Designing a minibinder against a haemolysin-type calcium binding-related protein

The surface this binder covers lies at the N-terminal end of the target, where two short strands and their adjoining glycine-rich loops present backbone edges and a mix of nonpolar and acidic side chains. The target is a haemolysin-type calcium binding-related domain-containing protein from Hwanghaeella grinnelliae, and the sequence may represent a single domain. Every structure and binding effect here is computed, so however plausible, none is a measurement.

Target: MTIEAGAGDDVLIGGSGNDVLDGGAGDDTLAGGTGNDVLDGGSGADDILFNRGDGVDTVDTDSNAAGDNDRILFGADVAEDQLWFSQSGDDLLIEVLGDGGSITIDDWYVDAAHQVDEIQAGGSSMVASQVNQLVSAMASWESQPGNDHDSLTDVPDTDSGLQTAMSAAWSTI

Starting binder, 64 residues: GPEDDDNYVPLTLEDGDRRMDLRFPKDPEDDELELLEIEFDGYIVFLIVDQYNNRIIARVEDLN

This is the structural model for those sequences.
Amino acid sequence: MTIEAGAGDDVLIGGSGNDVLDGGAGDDTLAGGTGNDVLDGGSGADDILFNRGDGVDTVDTDSNAAGDNDRILFGADVAEDQLWFSQSGDDLLIEVLGDGGSITIDDWYVDAAHQVDEIQAGGSSMVASQVNQLVSAMASWESQPGNDHDSLTDVPDTDSGLQTAMSAAWSTI
Amino acid sequence: GPEDDDNYVPLTLEDGDRRMDLRFPKDPEDDELELLEIEFDGYIVFLIVDQYNNRIIARVEDLN
Repeated sequence: MTIEAGAGDDVLIGGSGNDVLDGGAGDDTLAGGTGNDVLDGGSGADDILFNRGDGVDTVDTDSNAAGDNDRILFGADVAEDQLWFSQSGDDLLIEVLGDGGSITIDDWYVDAAHQVDEIQAGGSSMVASQVNQLVSAMASWESQPGNDHDSLTDVPDTDSGLQTAMSAAWSTI
Repeated sequence: GPEDDDNYVPLTLEDGDRRMDLRFPKDPEDDELELLEIEFDGYIVFLIVDQYNNRIIARVEDLN
């Protein structure tokens, strides 16, 4: 099901099922709910909420404008050390470890207009410019024999490269 | 025309090739919220329409 709101600071909640949510203009809040959803904050400063169990969602960035303050806000049951960051073609993929759920930010690597400005989890935040150090450290960890993030429930606290990248990327709010 | 669009809070619901376009009149002097349940193509949409702040809160659920 598709919901399109117009101008105004709107709140759209998809519930269950595979939904398409379009906030339109204004400062909107979108929660896809369970299922595999497509989320478009539109123009303005938008918040996208993602919880454990929300399935496989995609953020459509085609309507983003430069200078927006868009955010991905992970729910209270997702800590920063339960997120795995990777590049998938032109997109940024963020997986919740041990859950099977993920959120993809379309065209993140095409240009800055297609990025969200902030990602929050576990009482910490990360700005868009800090994402690449996690992606690089996590790719390096996974390049080693026997390492597979699909087997993890948390970012390994025994790997110094990952822990250095985590400390540099995430800042306490 | 364009002036008529400025007087409304819009909401579009789509499911496949089914479409419902909703338009709620803006009323800057009425700060009461409008509460609606809309059945659309096997869904219920629960709406809170804040005509004063130009805001929609919408939650979608499947029917059965």

In the starting model, binder strand 1 pairs with the target at Thr2 and Glu4, and binder strand 5 pairs with target Val11 and Ile13. All mutations are in the binder. Each trial alters the best design so far, called the template, and is compared with it.

Trial 1. What happens with p.Asp15Asn in strand 1 and p.Ala58Gly in strand 5?

Result: Predicted binding is greatly reduced, and no reliable pose emerges. In the template, binder Asp15 only grazes target Met1, while Ala58 forms backbone hydrogen bonds with target Val11 and Ile13. Glycine may loosen that paired strand, but the mutations cannot be judged separately.

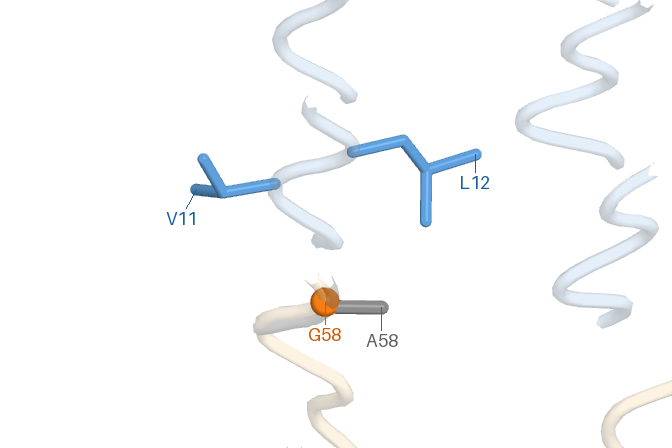
Close-up of p.Ala58Gly near target Val11 and Leu12, with the old side chain gray, the new one orange and target residues blue. Each close-up shows one of several predicted models, with close polar atoms joined by dashes; a bond that most other predictions lack is treated as absent in the text.

Trial 2. How does p.Leu11Ala in strand 1 compare?

Result: It scores far below the template and cannot be placed with confidence. Binder Leu11 only brushes target Ile3, Glu4 and Ala5, which hardly explains so large a loss. Its bulk may support the strand itself.

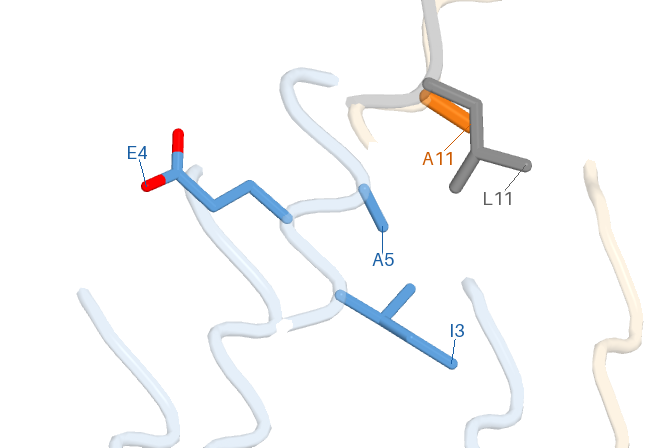
The p.Leu11Ala site with target Ile3, Glu4 and Ala5.

Trial 3. What does p.Val60Phe in strand 5 do?

Result: The variant is predicted to bind far worse, with no dependable pose. Binder Val60 nestles against target Met1, Ile3 and Gly14 while its backbone pairs with Ile13. A rigid aromatic ring is probably too bulky for this space.

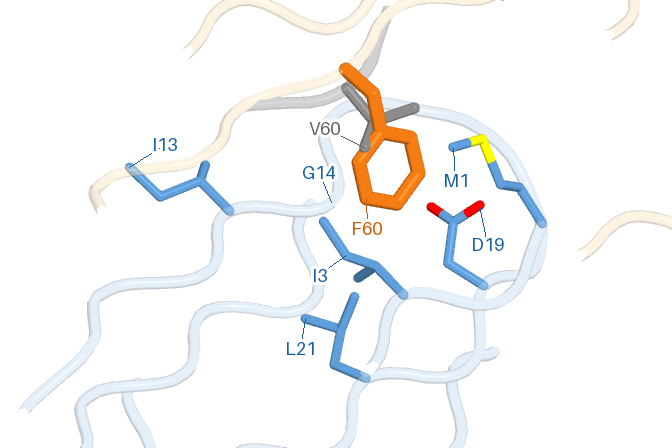
The p.Val60Phe site with target Met1, Ile3, Ile13, Gly14, Asp19 and Leu21.

Trial 4. What follows from p.Ile56Met in strand 5?

Result: It underperforms in silico. Both residues hydrogen-bond through their backbone to target Asp10 and Val11, so the contacts do not account for the drop. Isoleucine, branched at its beta carbon, may hold a strand better than flexible methionine.

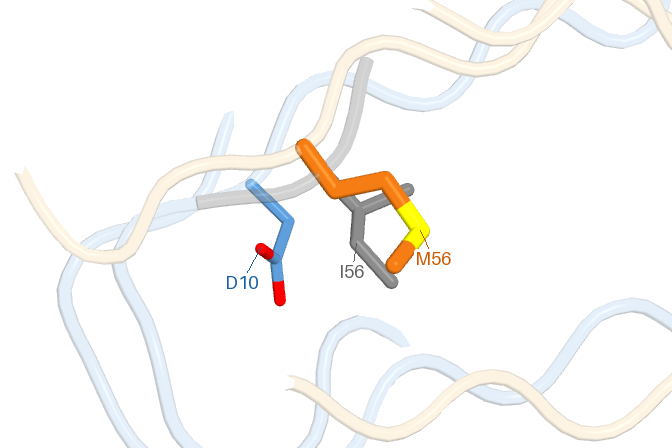
The p.Ile56Met site beside target Asp10.

Trial 5. How do p.Thr12Arg in strand 1 and p.Asp62Pro in strand 5 fare together?

Result: Predicted binding is essentially unchanged, and the template stays. Binder Arg12 keeps threonine's backbone pairing with target Glu4 and adds packing and a salt bridge to it. Pro62 rests on target Ser16, which Asp62 hardly reached, and binder Pro2 settles against target Glu4 and Ala5. Extra contacts need not bring a net gain.

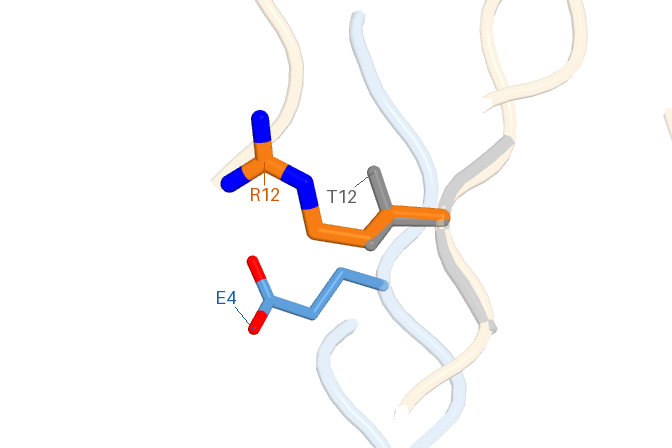
The p.Thr12Arg site beside target Glu4.

Trial 6. What is the effect of p.Val9Ile in strand 1?

Result: It outperforms the template in silico and is carried forward. Neither valine nor isoleucine makes lasting contact with the target here, so the interface offers no explanation. The larger side chain may improve the binder's own packing.

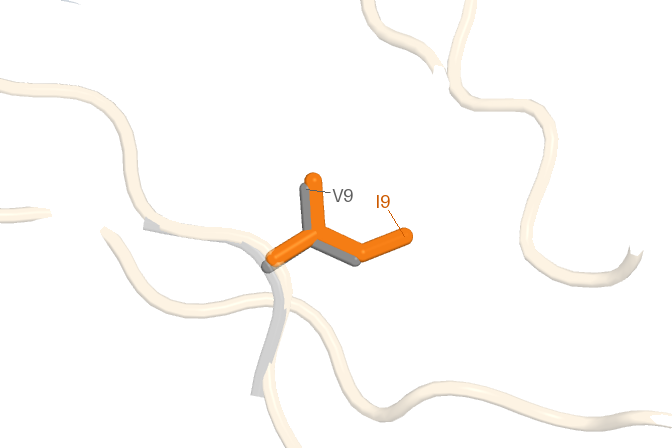
The p.Val9Ile site, with no target residue close enough to draw.

Trial 7. What happens when p.Thr12Arg is paired with p.Val60Lys?

Result: The pair scores below the template. Binder Arg12 again forms its salt bridge with target Glu4. Lys60 keeps the pairing with target Ile13 and the packing against Met1 and Gly14, adds a salt bridge to Asp19 and hydrogen-bonds to the backbone of Gly14 and Ser16. Binder Asp62 also bonds to Ser16. However, valine's contact with target Ile3 disappears, a possible cost, though neither mutation is isolated.

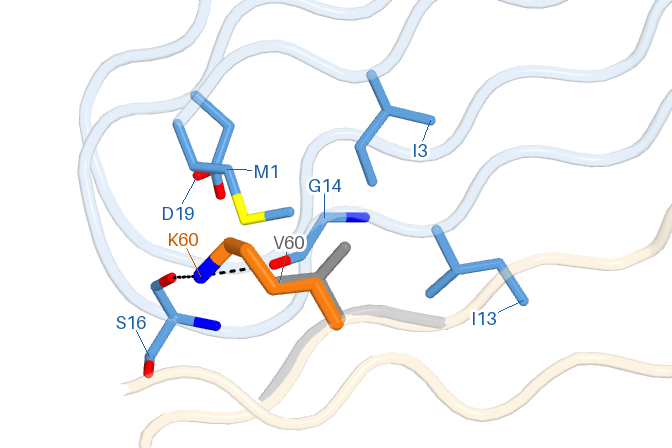
The p.Val60Lys site with target Met1, Ile3, Ile13, Gly14, Ser16 and Asp19.

Trial 8. How does p.Arg55Tyr in strand 5 perform?

Result: Predicted binding falls sharply, leaving no trustworthy pose. Binder Arg55 lies against target Asp9 and hydrogen-bonds to its backbone. A flexible, positive side chain plausibly suits this acidic loop better than a neutral ring.

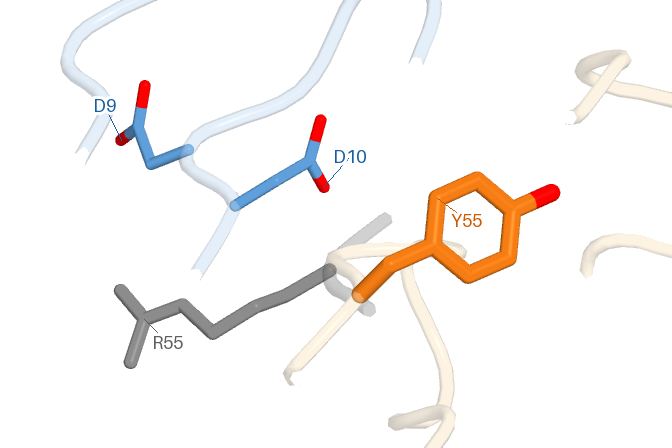
The p.Arg55Tyr variant laid onto the template's pose, with target Asp9 and Asp10.

Trial 9. What comes of p.Glu3Leu in a loop and p.Asp15Arg in strand 1?

Result: This variant is predicted to bind worse. Binder position 3 has no persistent target contact before or after, Arg15 loses aspartate's faint touch on target Met1, and binder Glu14 now leans on target Thr2. These small shifts leave the decline unexplained, but removing negative charge is evidently not always helpful against this acidic target.

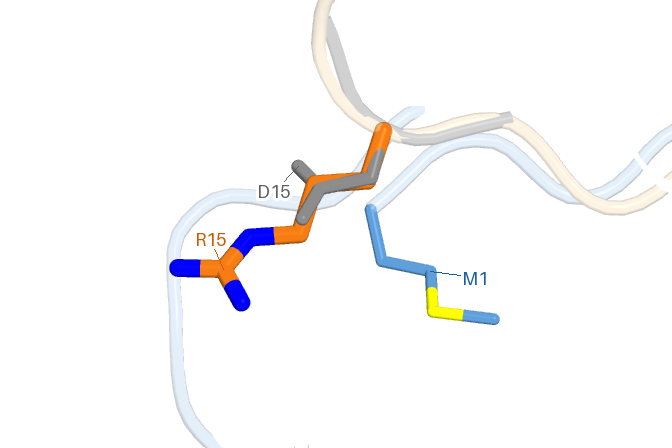
The p.Asp15Arg site near target Met1.

Trial 10. How do p.Glu14His in strand 1 and p.Val45Tyr in strand 4 compare?

Result: They underperform badly in silico, and the pose becomes uncertain. In the template, binder Glu14 pairs through its backbone with target Thr2, and Val45 just reaches target Met1. Tyrosine might crowd the space around Met1, though histidine could also be responsible.

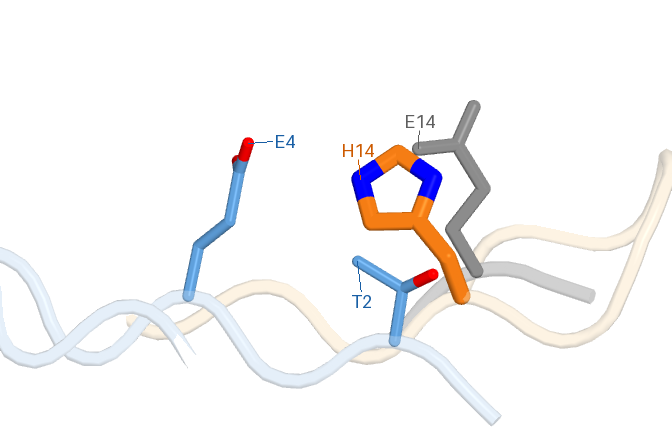
The p.Glu14His site with target Thr2 and Glu4.

Trial 11. What do p.Thr12Arg and p.Glu14Lys, both in strand 1, do together?

Result: Predicted binding is improved, and both mutations join the template. Backbone pairing with target Glu4 and Thr2 survives. Binder Arg12 packs against Glu4, Lys14 packs against Thr2, and each forms a salt bridge with Glu4. The starting design held binder Glu14 near that like charge, so repulsion plausibly gives way to attraction. Arg12 brought no net gain with its earlier partners, which points toward Lys14 or the combination, but Lys14 is not tested alone.

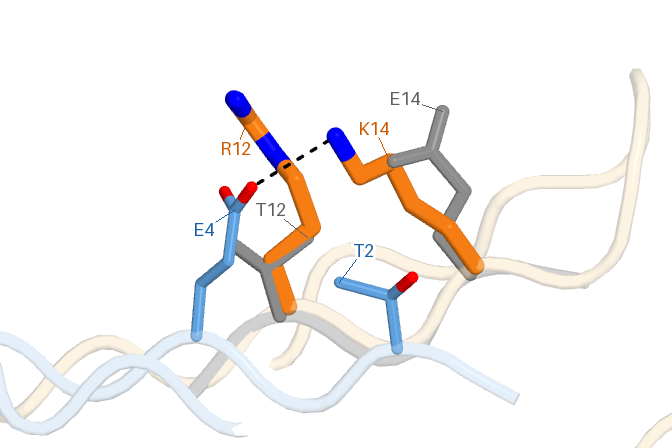
The p.Thr12Arg and p.Glu14Lys sites with target Thr2 and Glu4.

Trial 12. What does p.Val60Lys do by itself on this template?

Result: It scores far below the template. Binder Lys60 again gains the salt bridge to target Asp19 and hydrogen bonds to the Gly14 and Ser16 backbone while losing Ile3. In this background, the polar contacts apparently fail to replace valine's compact nonpolar fit.

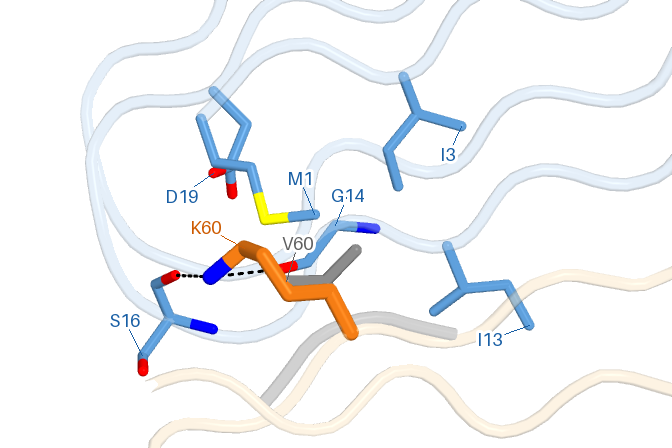
Close-up of p.Val60Lys among target Met1, Ile3, Ile13, Gly14, Ser16 and Asp19.

Trial 13. What about p.Glu3Leu together with p.Val60Lys?

Result: Predicted binding is greatly reduced. Binder Leu3, like the glutamate before it, has no steady hold on the target, and Lys60 makes the same exchange of contacts. Binder Val45 now packs against target Met1 and Asp62 bonds to target Ser16, yet the outcome resembles that of Lys60 alone.

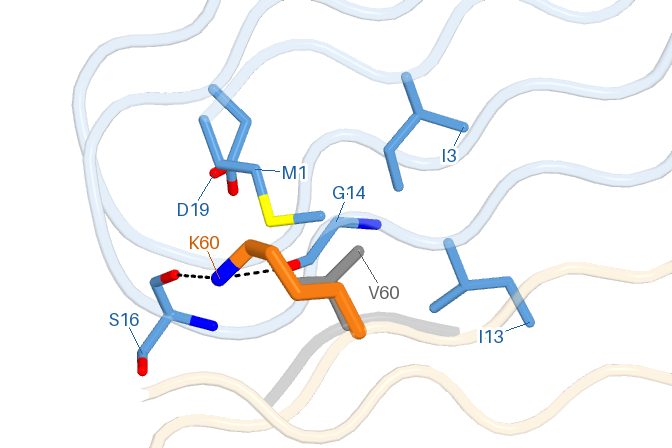
Target Met1, Ile3, Ile13, Gly14, Ser16 and Asp19 around p.Val60Lys.

Trial 14. How do p.Leu13Gln in strand 1 and p.Phe40Val in strand 3 fare?

Result: The variant is predicted to bind far worse and finds no convincing pose. In the template, binder Leu13 sits against target Ile3 and Phe40 against target Met1. Making one polar and the other smaller probably erodes the nonpolar cover over this patch, though their shares are unknown.

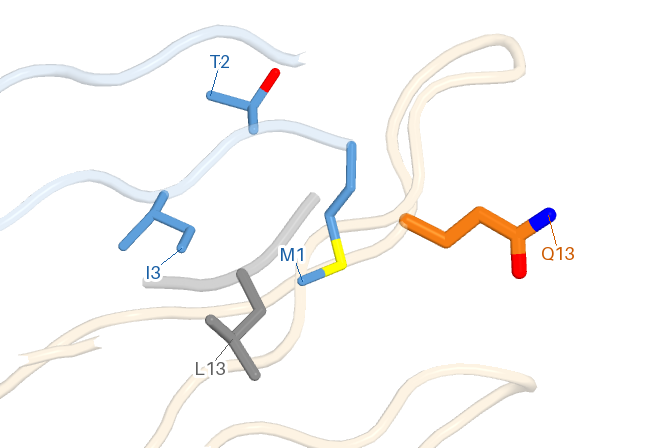
The p.Leu13Gln variant laid onto the template's pose, with target Met1, Thr2 and Ile3.

Trial 15. What is the effect of the loop mutations p.Asp30Ala and p.Tyr52Lys?

Result: The pair scores above the template and is carried forward. Neither position contacts the target consistently, before or after. Both changes make the binder less negative, which may ease long-range repulsion, but trial 9 shows that this is no general rule. An effect on the binder's loops is also possible.

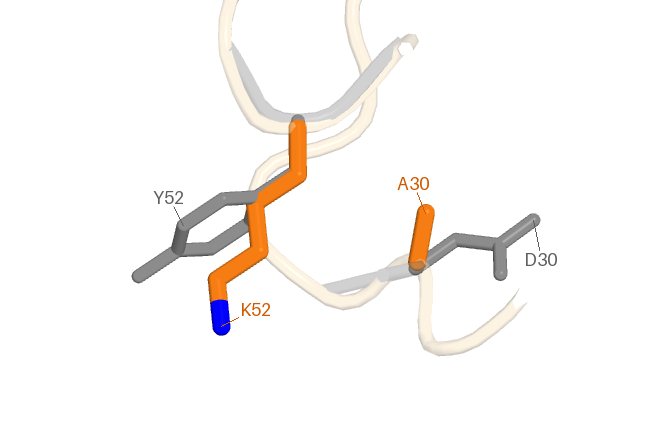
The p.Asp30Ala and p.Tyr52Lys sites, with no target residue close enough to draw.

Trial 16. How does p.Val60Lys behave on this template?

Result: Predicted binding is about the same, so Val60 stays. Binder Lys60 still trades target Ile3 for the Asp19 salt bridge and bonds to the Gly14 and Ser16 backbone, and Asp62 bonds to target Ser16. These contacts closely resemble those of trial 12 and do not explain the different outcome. The cost of lysine seems to depend on the rest of the binder.

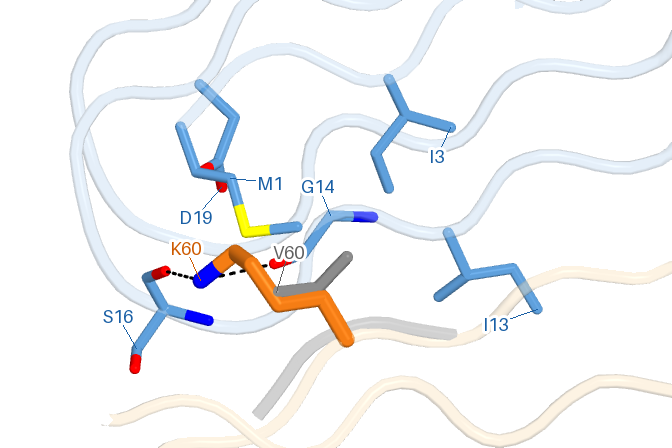
The p.Val60Lys site amid target Met1, Ile3, Ile13, Gly14, Ser16 and Asp19.

Trial 17. What follows from p.Pro10Gly in strand 1 and p.Tyr43Ala in strand 4?

Result: The pair underperforms in silico. Binder Gly10 forms a backbone hydrogen bond with target Gly6, which proline only skimmed. Binder Asp4 gains contacts with target Gly6 and Ala7, and binder Leu11 with target Ile3. Meanwhile Ala43 scarcely reaches target Met1, where tyrosine packed, and binder Leu13 loses Met1 too. Uncovering Met1 may outweigh the gains, although glycine's flexibility could also contribute.

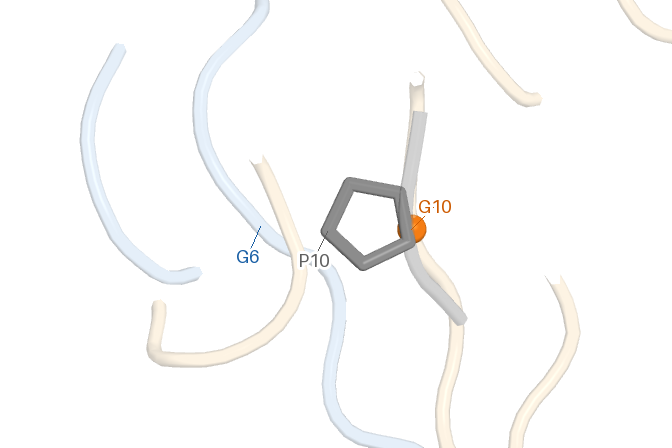
The p.Pro10Gly site beside target Gly6.

Trial 18. What happens with p.Val60Lys and p.Asp62Pro?

Result: The variant scores level with the template, which is retained. Binder Lys60 again loses target Ile3 and makes its polar contacts with Gly14, Ser16 and Asp19. Pro62, like Asp62, only grazes target Ser16. Set beside trial 16, proline appears to make little difference.

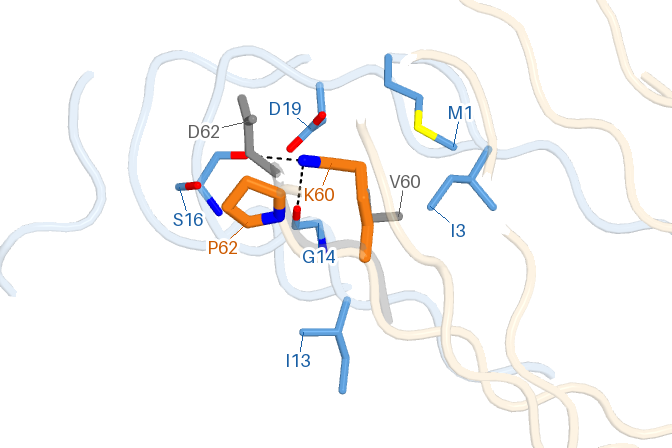
The p.Val60Lys and p.Asp62Pro sites with target Met1, Ile3, Ile13, Gly14, Ser16 and Asp19.

The best design overall comes from trial 15 and carries p.Val9Ile, p.Thr12Arg, p.Glu14Lys, p.Asp30Ala and p.Tyr52Lys. It is predicted to bind far better than the start, with a confidently modelled interface.

Final binder: GPEDDDNYIPLRLKDGDRRMDLRFPKDPEADELELLEIEFDGYIVFLIVDQKNNRIIARVEDLN

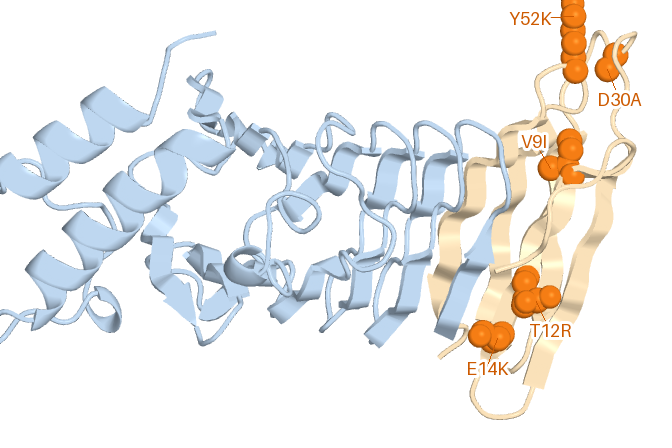
The whole final complex, with the target pale blue, the binder pale orange and side chains that differ from the start as orange spheres.

The predictions favor a binder that pairs with both target strands, using binder positions 12 and 14 against target Glu4 and Thr2, and positions 56, 58 and 60 along target Asp10, Val11 and Ile13. Binder Ile57 and Arg59 add packing against target Val11 and Ile13. Target Met1 and Ile3 appear to want nonpolar cover, supplied by binder Leu13, Phe40, Tyr43 and a compact Val60. Positive side chains suit the nearby acids, with binder Arg12 and Lys14 together at target Glu4, and Arg55 at target Asp9. Away from the interface, the models prefer Ile9 and the combination of Ala30 and Lys52.

The predictions argue against aromatic rings at binder positions 55 and 60, shrinking Leu11 and replacing Ile56 with methionine. Less certainly, because the mutations came in pairs, they discourage glycine in the pairing strands and thinning the cover over target Met1. Lysine at binder position 60 at best breaks even despite its salt bridge, so the models favor keeping the snug nonpolar fit there.